Target, UPF0235 protein ENG44_02970 from Desulfurococcales: MYSVCSYFYIILQHQFLWVQIMTEEYEEVLYKYITEGENYVDITIYVKPESNETRLVVESGELVFYTREPAEKGRANASLVHFLSKVLGLPISKIDIVHGVRSRVKRIRIYDAKLDQVLPKIAKAIAGQE
Starting binder, an antibody Fv with a heavy-chain and a light-chain variable domain: VH: QVQLTESGPGLVAPSQSLSITCTVSGFSLTFVHMHWVRQPPGKGLEWLVVIKKNGATGYNSALKSRLSISKDNSKSQVFLKMNSLQTDDTAMYYCARSLSMAYWGQGTTLTVSS VL: DIELTQSPATLSVTPGDSVSLSCRASQSINVFLHWYQQKSHESPRLLIKYTTKRMSGIPSRFSGSGSGTDFTLSINSVETEDFGMYFCQQNDEEPFTFGGGTKLEIK

The two are predicted to dock like this:
């Protein structure tokens, strides 16, 4: 016998399961873009400025960051670093653009980080936006 | 709880065609890659085919002319077909999920014999 | 097709020994190398994905290393439940090939 509360509970369980499955699948894909060094993690990201929204997705074989900010005066770069700081729960001082400051493909270095820390959080952020 | 279950005919005569099904539960086929892998008795693992989340496919080079894969997302089923069976196609056939093949079914045995 | 060569084919050890299993690729596969265990009459079990990532529930005595063409699965202090077949597999490019396997058996 299903009440309105029971139906709501079933729907919420299905939503949670979907997010878990999508997170697992995004983790698999992200190994192409997220690599671990001696005491850091690097992320390769394609940045698309002046978008209608700010979000991180995997599309067309790339990890893509859309931002509402324009490319000029480092505003798109600042938007990316701020986004990653929030997603990772890390201070901006640990997040650096080590290559591609003036290009759309950027290499981001996360200092004092491990792949096991970074990769699940990025995967969850992407899965949660869908 | 992710579950994959293979089903097939068990015994097939040479020159006939194989049709086996992987029925899945606990996830949607629209989010994942699915693979078929086989193992002849006492031998190693042989990757056969992938069907990707978007429906694109990739095949074992040596077997491509005899293999096809399809899926029905609404029925949660993946289908493997293999034509022109020979006795050396006798094997356990597994379906597996994800790029790293983290989830496997229990397998279904195919024997090709007169 | 990328060929994976596992060595040795058979490795006979006493419980408590530490061992290394080798997988060599015919071309660079970066870190896209995975290790499976298969016991008699069971489906393969993913132990380690992407060279070093140990799967949940896999004992810490298992570890993976390498990159490019040379990869190693290490087992520190082999236990009786570790005996069985070990396969490496790559997913850098299709077709996704398996190695021939290494049998870990009791001496």

Residues are numbered sequentially along each chain as shown. The site centers on a helical stretch of the target. Its glutamates E24, E25 and E28 make it strongly acidic, while W18, I21, M22 and V29 offer nonpolar surface and Y31 and K32 lie toward one end. In the starting design, heavy-chain F27, F31 and V32 cover the nonpolar part and E25. Heavy-chain R97, S98, S100 and Y103 make polar or charged contacts with the glutamates, and L99 packs against E28 and V29. On the light chain, F32 and Y50 meet Y31, K49 pairs with E28, and K53 pairs with D116 elsewhere on the target.

Every structure here is computed, and every effect is read from a structure prediction model's score for the interface; nothing is measured. Each trial edits the current lead, which is the starting design at first.

What happens when heavy-chain L99, in CDR-H3, becomes histidine and light-chain Y50, in CDR-L2, becomes valine (L99H/Y50V)?

The pair is predicted to bind far more weakly, so the starting design stays the current lead. L99 had packed on target E28 and V29, while Y50 had hydrogen-bonded to E28 and packed on E28 and Y31. The model finds no placement it trusts for the edited binder, so the new contacts can't be read. One likely factor is that histidine is more polar than leucine and suits V29 less well, but the trial doesn't separate the two edits.

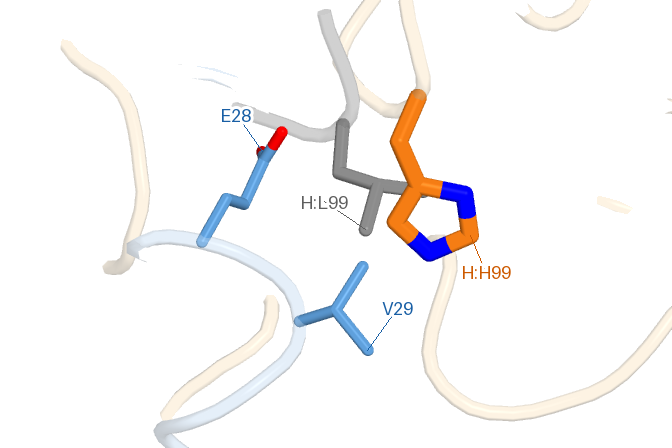
Heavy-chain L99H beside target E28 and V29, with the old side chain in gray, the new one in orange and the target's residues in blue. Only one of the repeated predictions is pictured each time, with dashes for its possible hydrogen bonds; only those that persist from model to model count as bonds in the text.

What if heavy-chain K53, in CDR-H2, becomes arginine while light-chain F32, in CDR-L1, becomes alanine (K53R/F32A)?

Predicted binding is far weaker, and the lead is unchanged. K53 had no steady target contact, and arginine keeps its positive charge. F32 had packed on target Y31 and K32. Alanine is probably too small to replace that aromatic surface, though with no reliable pose the blame can't be assigned for certain.

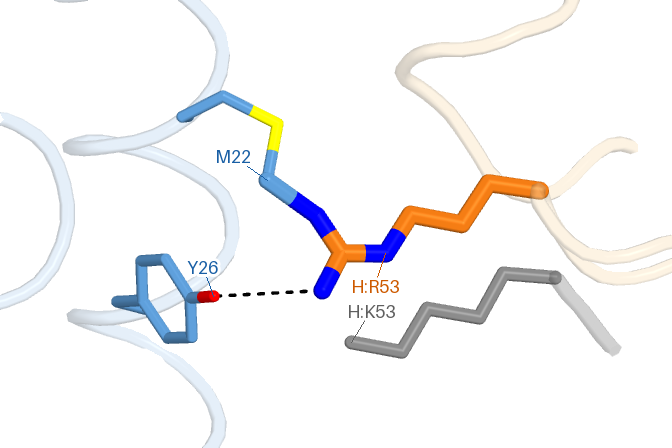
Heavy-chain K53R, drawn with target M22 and Y26.

Can heavy-chain S100, in CDR-H3, be trimmed to glycine (S100G)?

This single edit is predicted to bind far more weakly, and it is not carried forward. S100 had bonded to target E28 twice over, through its backbone and through its side chain. Glycine has no hydroxyl, so the side-chain hydrogen bond cannot form, which probably contributes. The model no longer places the binder with confidence, so the fate of the backbone bond is unknown.

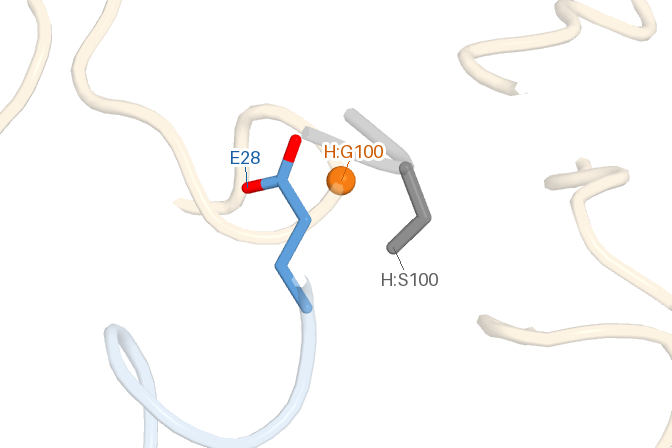
Heavy-chain S100G beside target E28.

How does CDR-H3 respond when heavy-chain S98 becomes arginine and heavy-chain Y103 becomes aspartate (S98R/Y103D)?

Once more the design is predicted to bind far more weakly, and the current lead stands. S98 had hydrogen-bonded to target E25, and Y103 to target E24. Aspartate would bring a negative charge toward an already negative patch, a plausible source of repulsion. The new pose is too uncertain to show what either residue does, or how much each edit matters.

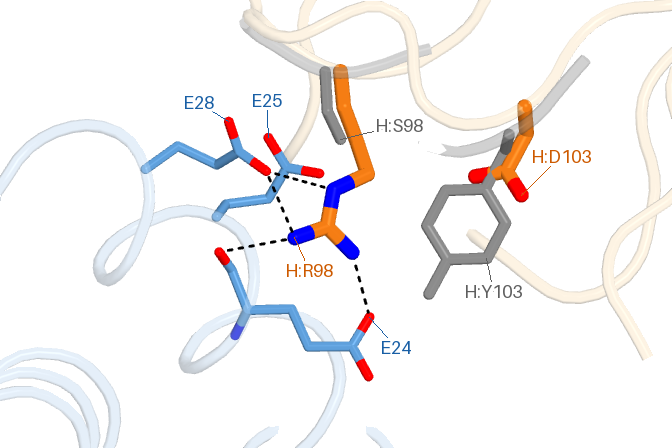
Heavy-chain S98R and Y103D near target E24, E25 and E28.

Heavy-chain S28, in CDR-H1, has no steady contact with the target. What does proline do there (S28P)?

The edited design is predicted to bind more tightly and becomes the current lead. P28 now packs on target W18, and neighboring heavy-chain F31 adds a contact with I21. Proline's nonpolar ring probably suits tryptophan better than serine's small polar side chain does.

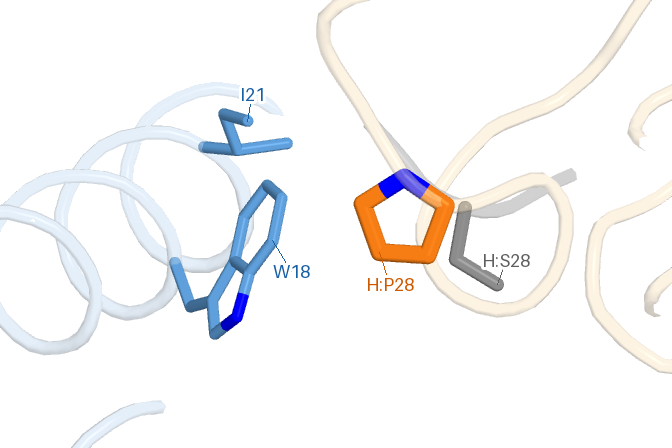
Heavy-chain S28P near target W18 and I21.

Would a larger, aromatic side chain serve at the same position (P28F)?

Phenylalanine is predicted to bind far more weakly than proline, so P28 is kept. Yet F28 still packs on target W18, just as P28 does. Touching the tryptophan is therefore not enough, and the listed contacts don't explain the size of the drop.

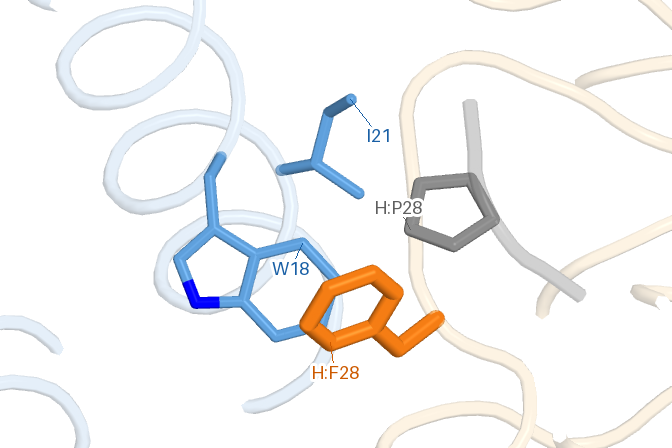
Heavy-chain P28F near target W18 and I21.

What if heavy-chain L99 becomes histidine again, this time with light-chain Y50 changed to threonine (L99H/Y50T)?

This version, too, is predicted to bind far more weakly and is set aside. In the lead, L99 packs on target E28 and V29. Y50 packs on E28 and Y31, and its side chain hydrogen-bonds to both the side chain and the backbone of E28. Threonine retains a hydroxyl but has no aromatic ring to lay against Y31, which may be part of the loss. The binder's placement is again unreliable, and L99H is again not tested alone.

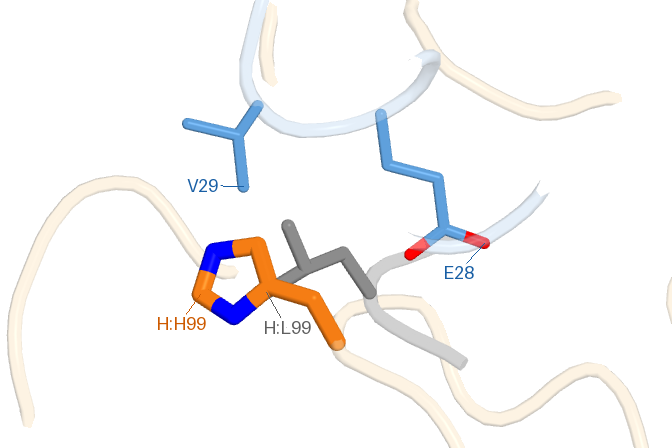
Heavy-chain L99H beside target E28 and V29.

What follows from changing heavy-chain G26, in CDR-H1, to leucine and heavy-chain S98 to histidine (G26L/S98H)?

The pair is predicted to bind more weakly, though the pose holds, and the lead stays as it was. The contacts alone would suggest otherwise. L26 gains a backbone hydrogen bond to target W18, and H98 bonds to and packs on both E24 and E25. Against that, heavy-chain F31 loses I21, and light-chain Y50 loses its bond to the E28 backbone. The gains evidently don't compensate, and the contacts don't say why.

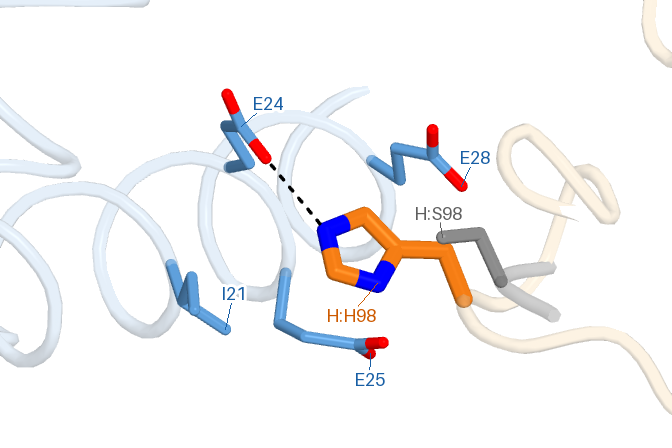
Heavy-chain S98H near target I21, E24, E25 and E28.

How does the binder fare with heavy-chain F31, in CDR-H1, changed to isoleucine and heavy-chain K53 changed to arginine (F31I/K53R)?

It is predicted to bind more tightly, and both edits are carried into the new lead. I31 packs on the same target residues as F31 did: W18, I21 and M22. K53 had only grazed target Y26, whereas R53 hydrogen-bonds to it, packs on it and forms a salt bridge with E130. That new pairing of opposite charges may help. Other contacts shift too, with heavy-chain H33 now bonding to E25 while S98 gives up its bond there. The two edits' shares can't be separated here.

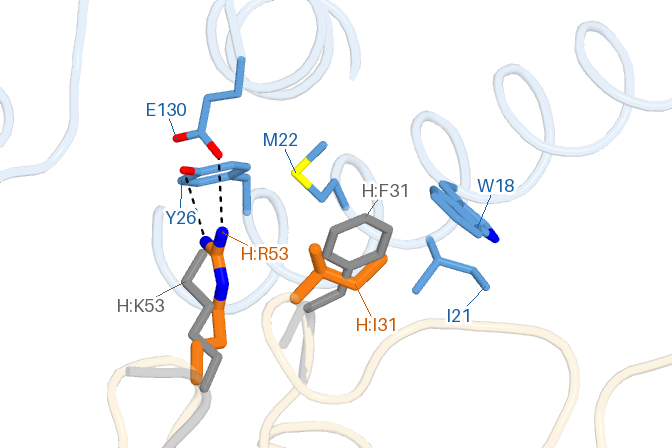
Heavy-chain F31I and K53R with target W18, I21, M22, Y26 and E130.

On the light chain, what if V31, in CDR-L1, becomes alanine and K49, in the framework, becomes asparagine (V31A/K49N)?

The result is predicted to bind far more weakly, and neither edit is kept. V31 only skims target Y31, but K49 holds a salt bridge with E28. Asparagine is uncharged and cannot replace that bridge, so K49N is the likelier culprit. That remains an inference, since the edits come together and the model settles on no dependable pose.

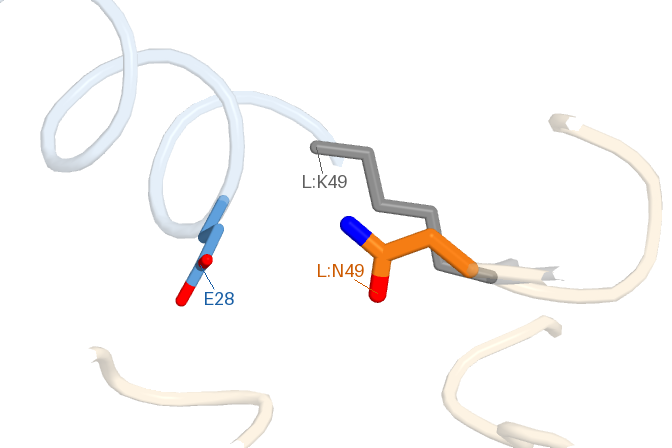
Light-chain K49N beside target E28.

Can charge replace grease if heavy-chain L99 becomes arginine while light-chain K53, in CDR-L2, becomes isoleucine (L99R/K53I)?

Predicted binding falls far below that of the current lead, which remains in place. The binder also settles in a different pose. L99 had packed on target E28 and V29, with a backbone hydrogen bond to E28. In the new pose, R99 pairs with E24 and packs on I21, and I53 packs on W18 instead of lying near Y31 and D116. Arginine does find an opposite charge, but that doesn't appear to make up for the lost arrangement. Which edit causes the shift is unclear.

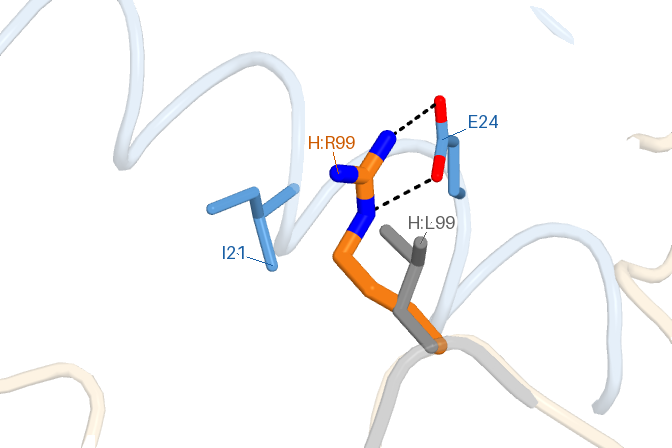
Heavy-chain L99R near target I21 and E24, with the old binder laid onto the new pose.

What if the same L99R is joined by heavy-chain F27, in CDR-H1, changed to alanine (F27A/L99R)?

The design is predicted to bind more weakly, and the lead doesn't change. This time R99 keeps the backbone bond to target E28 and the packing on E28 and V29, and adds a salt bridge with E25. A27, however, only skims W18 and I21, where F27 had packed on I21. The smaller side chain offers less nonpolar surface, a probable cost. Contacts from heavy-chain V32 and H33 to E25, and from light-chain D92 to K32, also disappear.

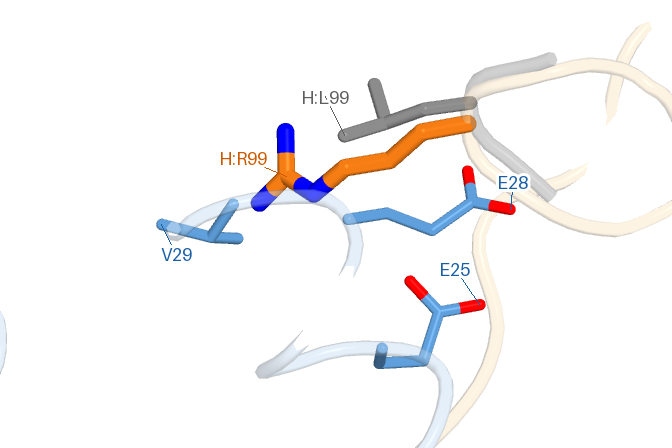
Heavy-chain L99R with target E25, E28 and V29.

Does tyrosine suit heavy-chain position 28 when S98 becomes asparagine in the same trial (P28Y/S98N)?

Together they are predicted to bind more weakly, so P28 and S98 both stay. Y28 still packs on target W18 and gains a hydrogen bond to the target's H14. N98 packs on E25, where S98 had made only slight contact. On paper nothing important is lost, so the contacts leave the result unexplained.

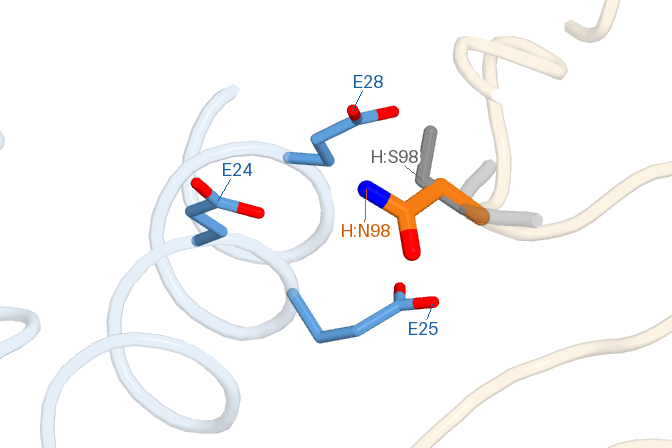
Heavy-chain S98N near target E24, E25 and E28.

What if heavy-chain P28 goes back to serine and heavy-chain R53 becomes asparagine (P28S/R53N)?

This combination is predicted to bind more weakly, and the lead keeps both of its residues. S28 loses the packing on target W18. N53 loses everything R53 had: the hydrogen bond and packing with Y26, and the salt bridge with E130. Asparagine's lack of charge accounts for the missing bridge. Heavy-chain S98 regains a bond to E25, but light-chain D92 lets go of K32. Each edit may contribute.

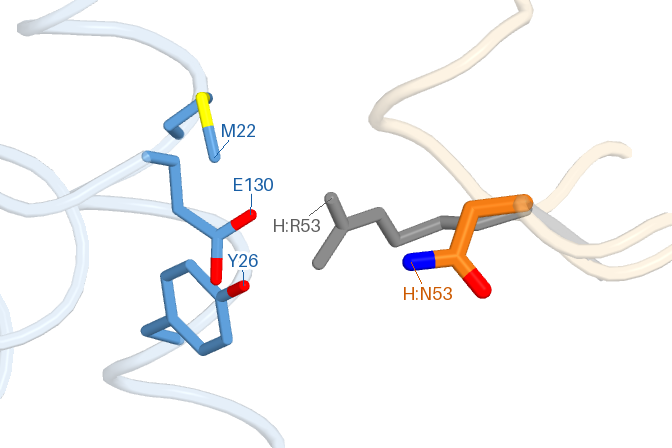
Heavy-chain R53N with target M22, Y26 and E130.

Must heavy-chain position 53 be charged, or can it be phenylalanine, with light-chain V31 changed to threonine alongside (R53F/V31T)?

The design is predicted to bind about as tightly as the current lead, which is therefore retained. F53 gives up the salt bridge with target E130 but packs on E25, Y26 and V29. Its aromatic surface may offset the lost charge pairing. T31 has no steady contact, and V31 had made only a faint one.

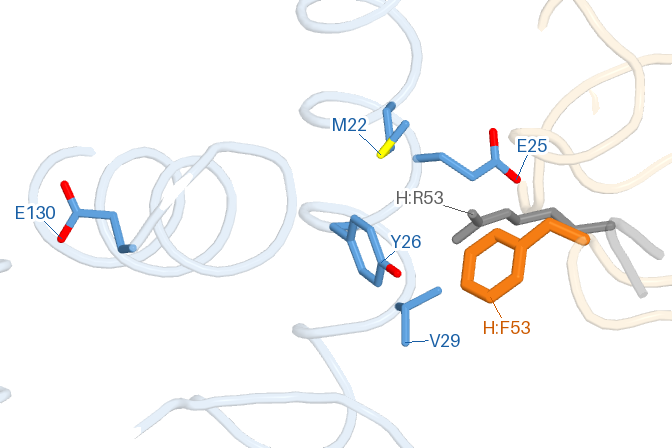
Heavy-chain R53F with target M22, E25, Y26, V29 and E130.

What does changing heavy-chain I31 back to phenylalanine do by itself (I31F)?

Phenylalanine is predicted to bind more weakly here, so isoleucine stays. Both side chains pack on target W18, I21 and M22, so the difference lies elsewhere. With F31, heavy-chain F27 loses I21, H33 loses its bond to E25, and R53 no longer packs on Y26, while S98 gains a bond to E25. The bulkier ring may unsettle its neighbors.

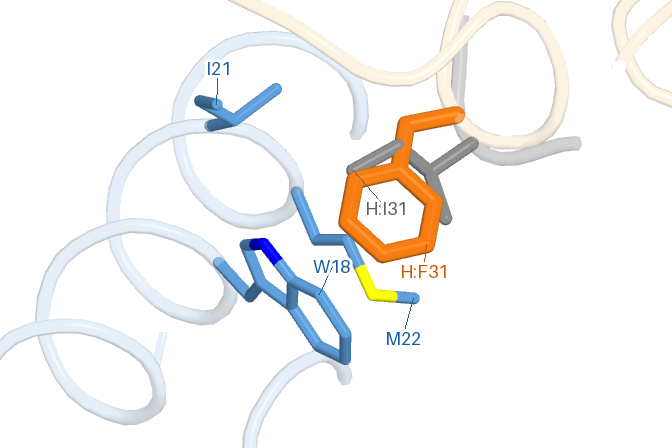
Heavy-chain I31F with target W18, I21 and M22.

Finally, what if light-chain F32, in CDR-L1, becomes histidine and light-chain T52, in CDR-L2, becomes lysine (F32H/T52K)?

The pair is predicted to bind more tightly and is carried forward. H32 still packs on target Y31 but gives up K32. T52 had no steady contact, whereas K52 forms a salt bridge with target E36. That added pairing of opposite charges is a reasonable explanation, although the trial can't show what F32H contributes.

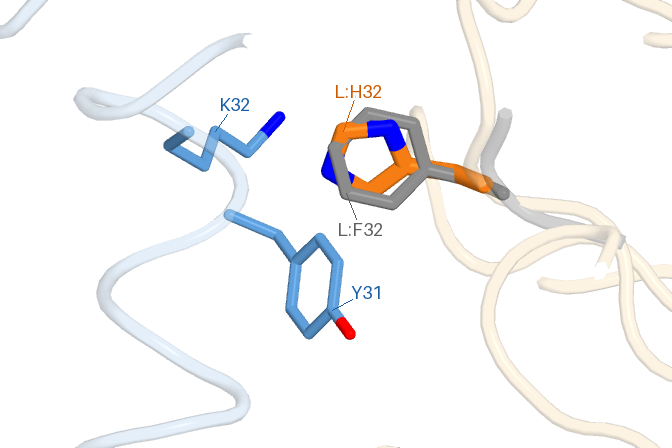
Light-chain F32H near target Y31 and K32.

The last lead is the best design overall. It carries heavy-chain S28P, F31I and K53R with light-chain F32H and T52K, and is predicted to bind far more tightly than the starting design.

Final binder, heavy and light chains: VH: QVQLTESGPGLVAPSQSLSITCTVSGFPLTIVHMHWVRQPPGKGLEWLVVIKRNGATGYNSALKSRLSISKDNSKSQVFLKMNSLQTDDTAMYYCARSLSMAYWGQGTTLTVSS VL: DIELTQSPATLSVTPGDSVSLSCRASQSINVHLHWYQQKSHESPRLLIKYTKKRMSGIPSRFSGSGSGTDFTLSINSVETEDFGMYFCQQNDEEPFTFGGGTKLEIK

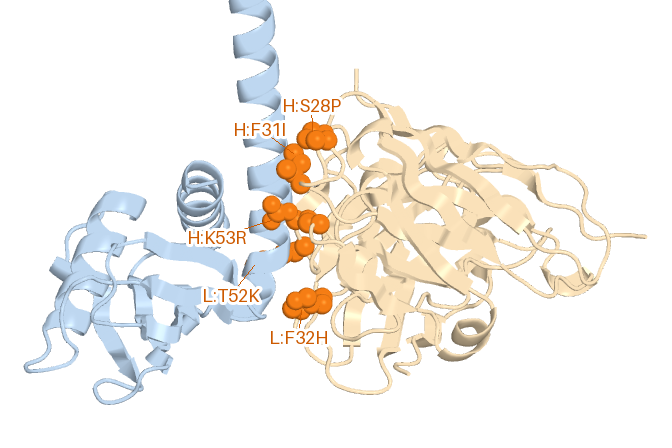
The whole final complex, with the target in pale blue, the binder in pale orange and the side chains that differ from the start as orange spheres.

What, then, does this target want from a binder? The predictions favor nonpolar CDR-H1 side chains against W18, I21 and M22, but shape matters as well as contact. At heavy-chain position 28, proline beats serine and phenylalanine in single-edit trials; tyrosine also does worse, though alongside another edit. At position 31, isoleucine is favored over phenylalanine.

In CDR-H3, the predictions favor keeping S100, whose loss alone is costly, and a nonpolar L99 facing V29. Histidine and arginine at 99 always do worse, but never as lone edits. S98 is also best left alone, with the same caution. At heavy-chain position 53, arginine can reach Y26 and E130, and phenylalanine appears to be a workable alternative; asparagine does worse in a paired trial.

On the light chain, the acidic surface favors lysines: K49 toward E28, K52 toward E36 and K53 toward D116. Y50 seems worth keeping for its ring and its hydrogen bond to E28, and position 32 for a ring that can pack on Y31. The evidence for these light-chain positions comes only from paired edits.

The things to avoid are removing positive charge near the target's acids, adding negative charge beside its glutamates, and assuming that a new contact means a better binder. Several edits here gain contacts and are still predicted to bind more weakly.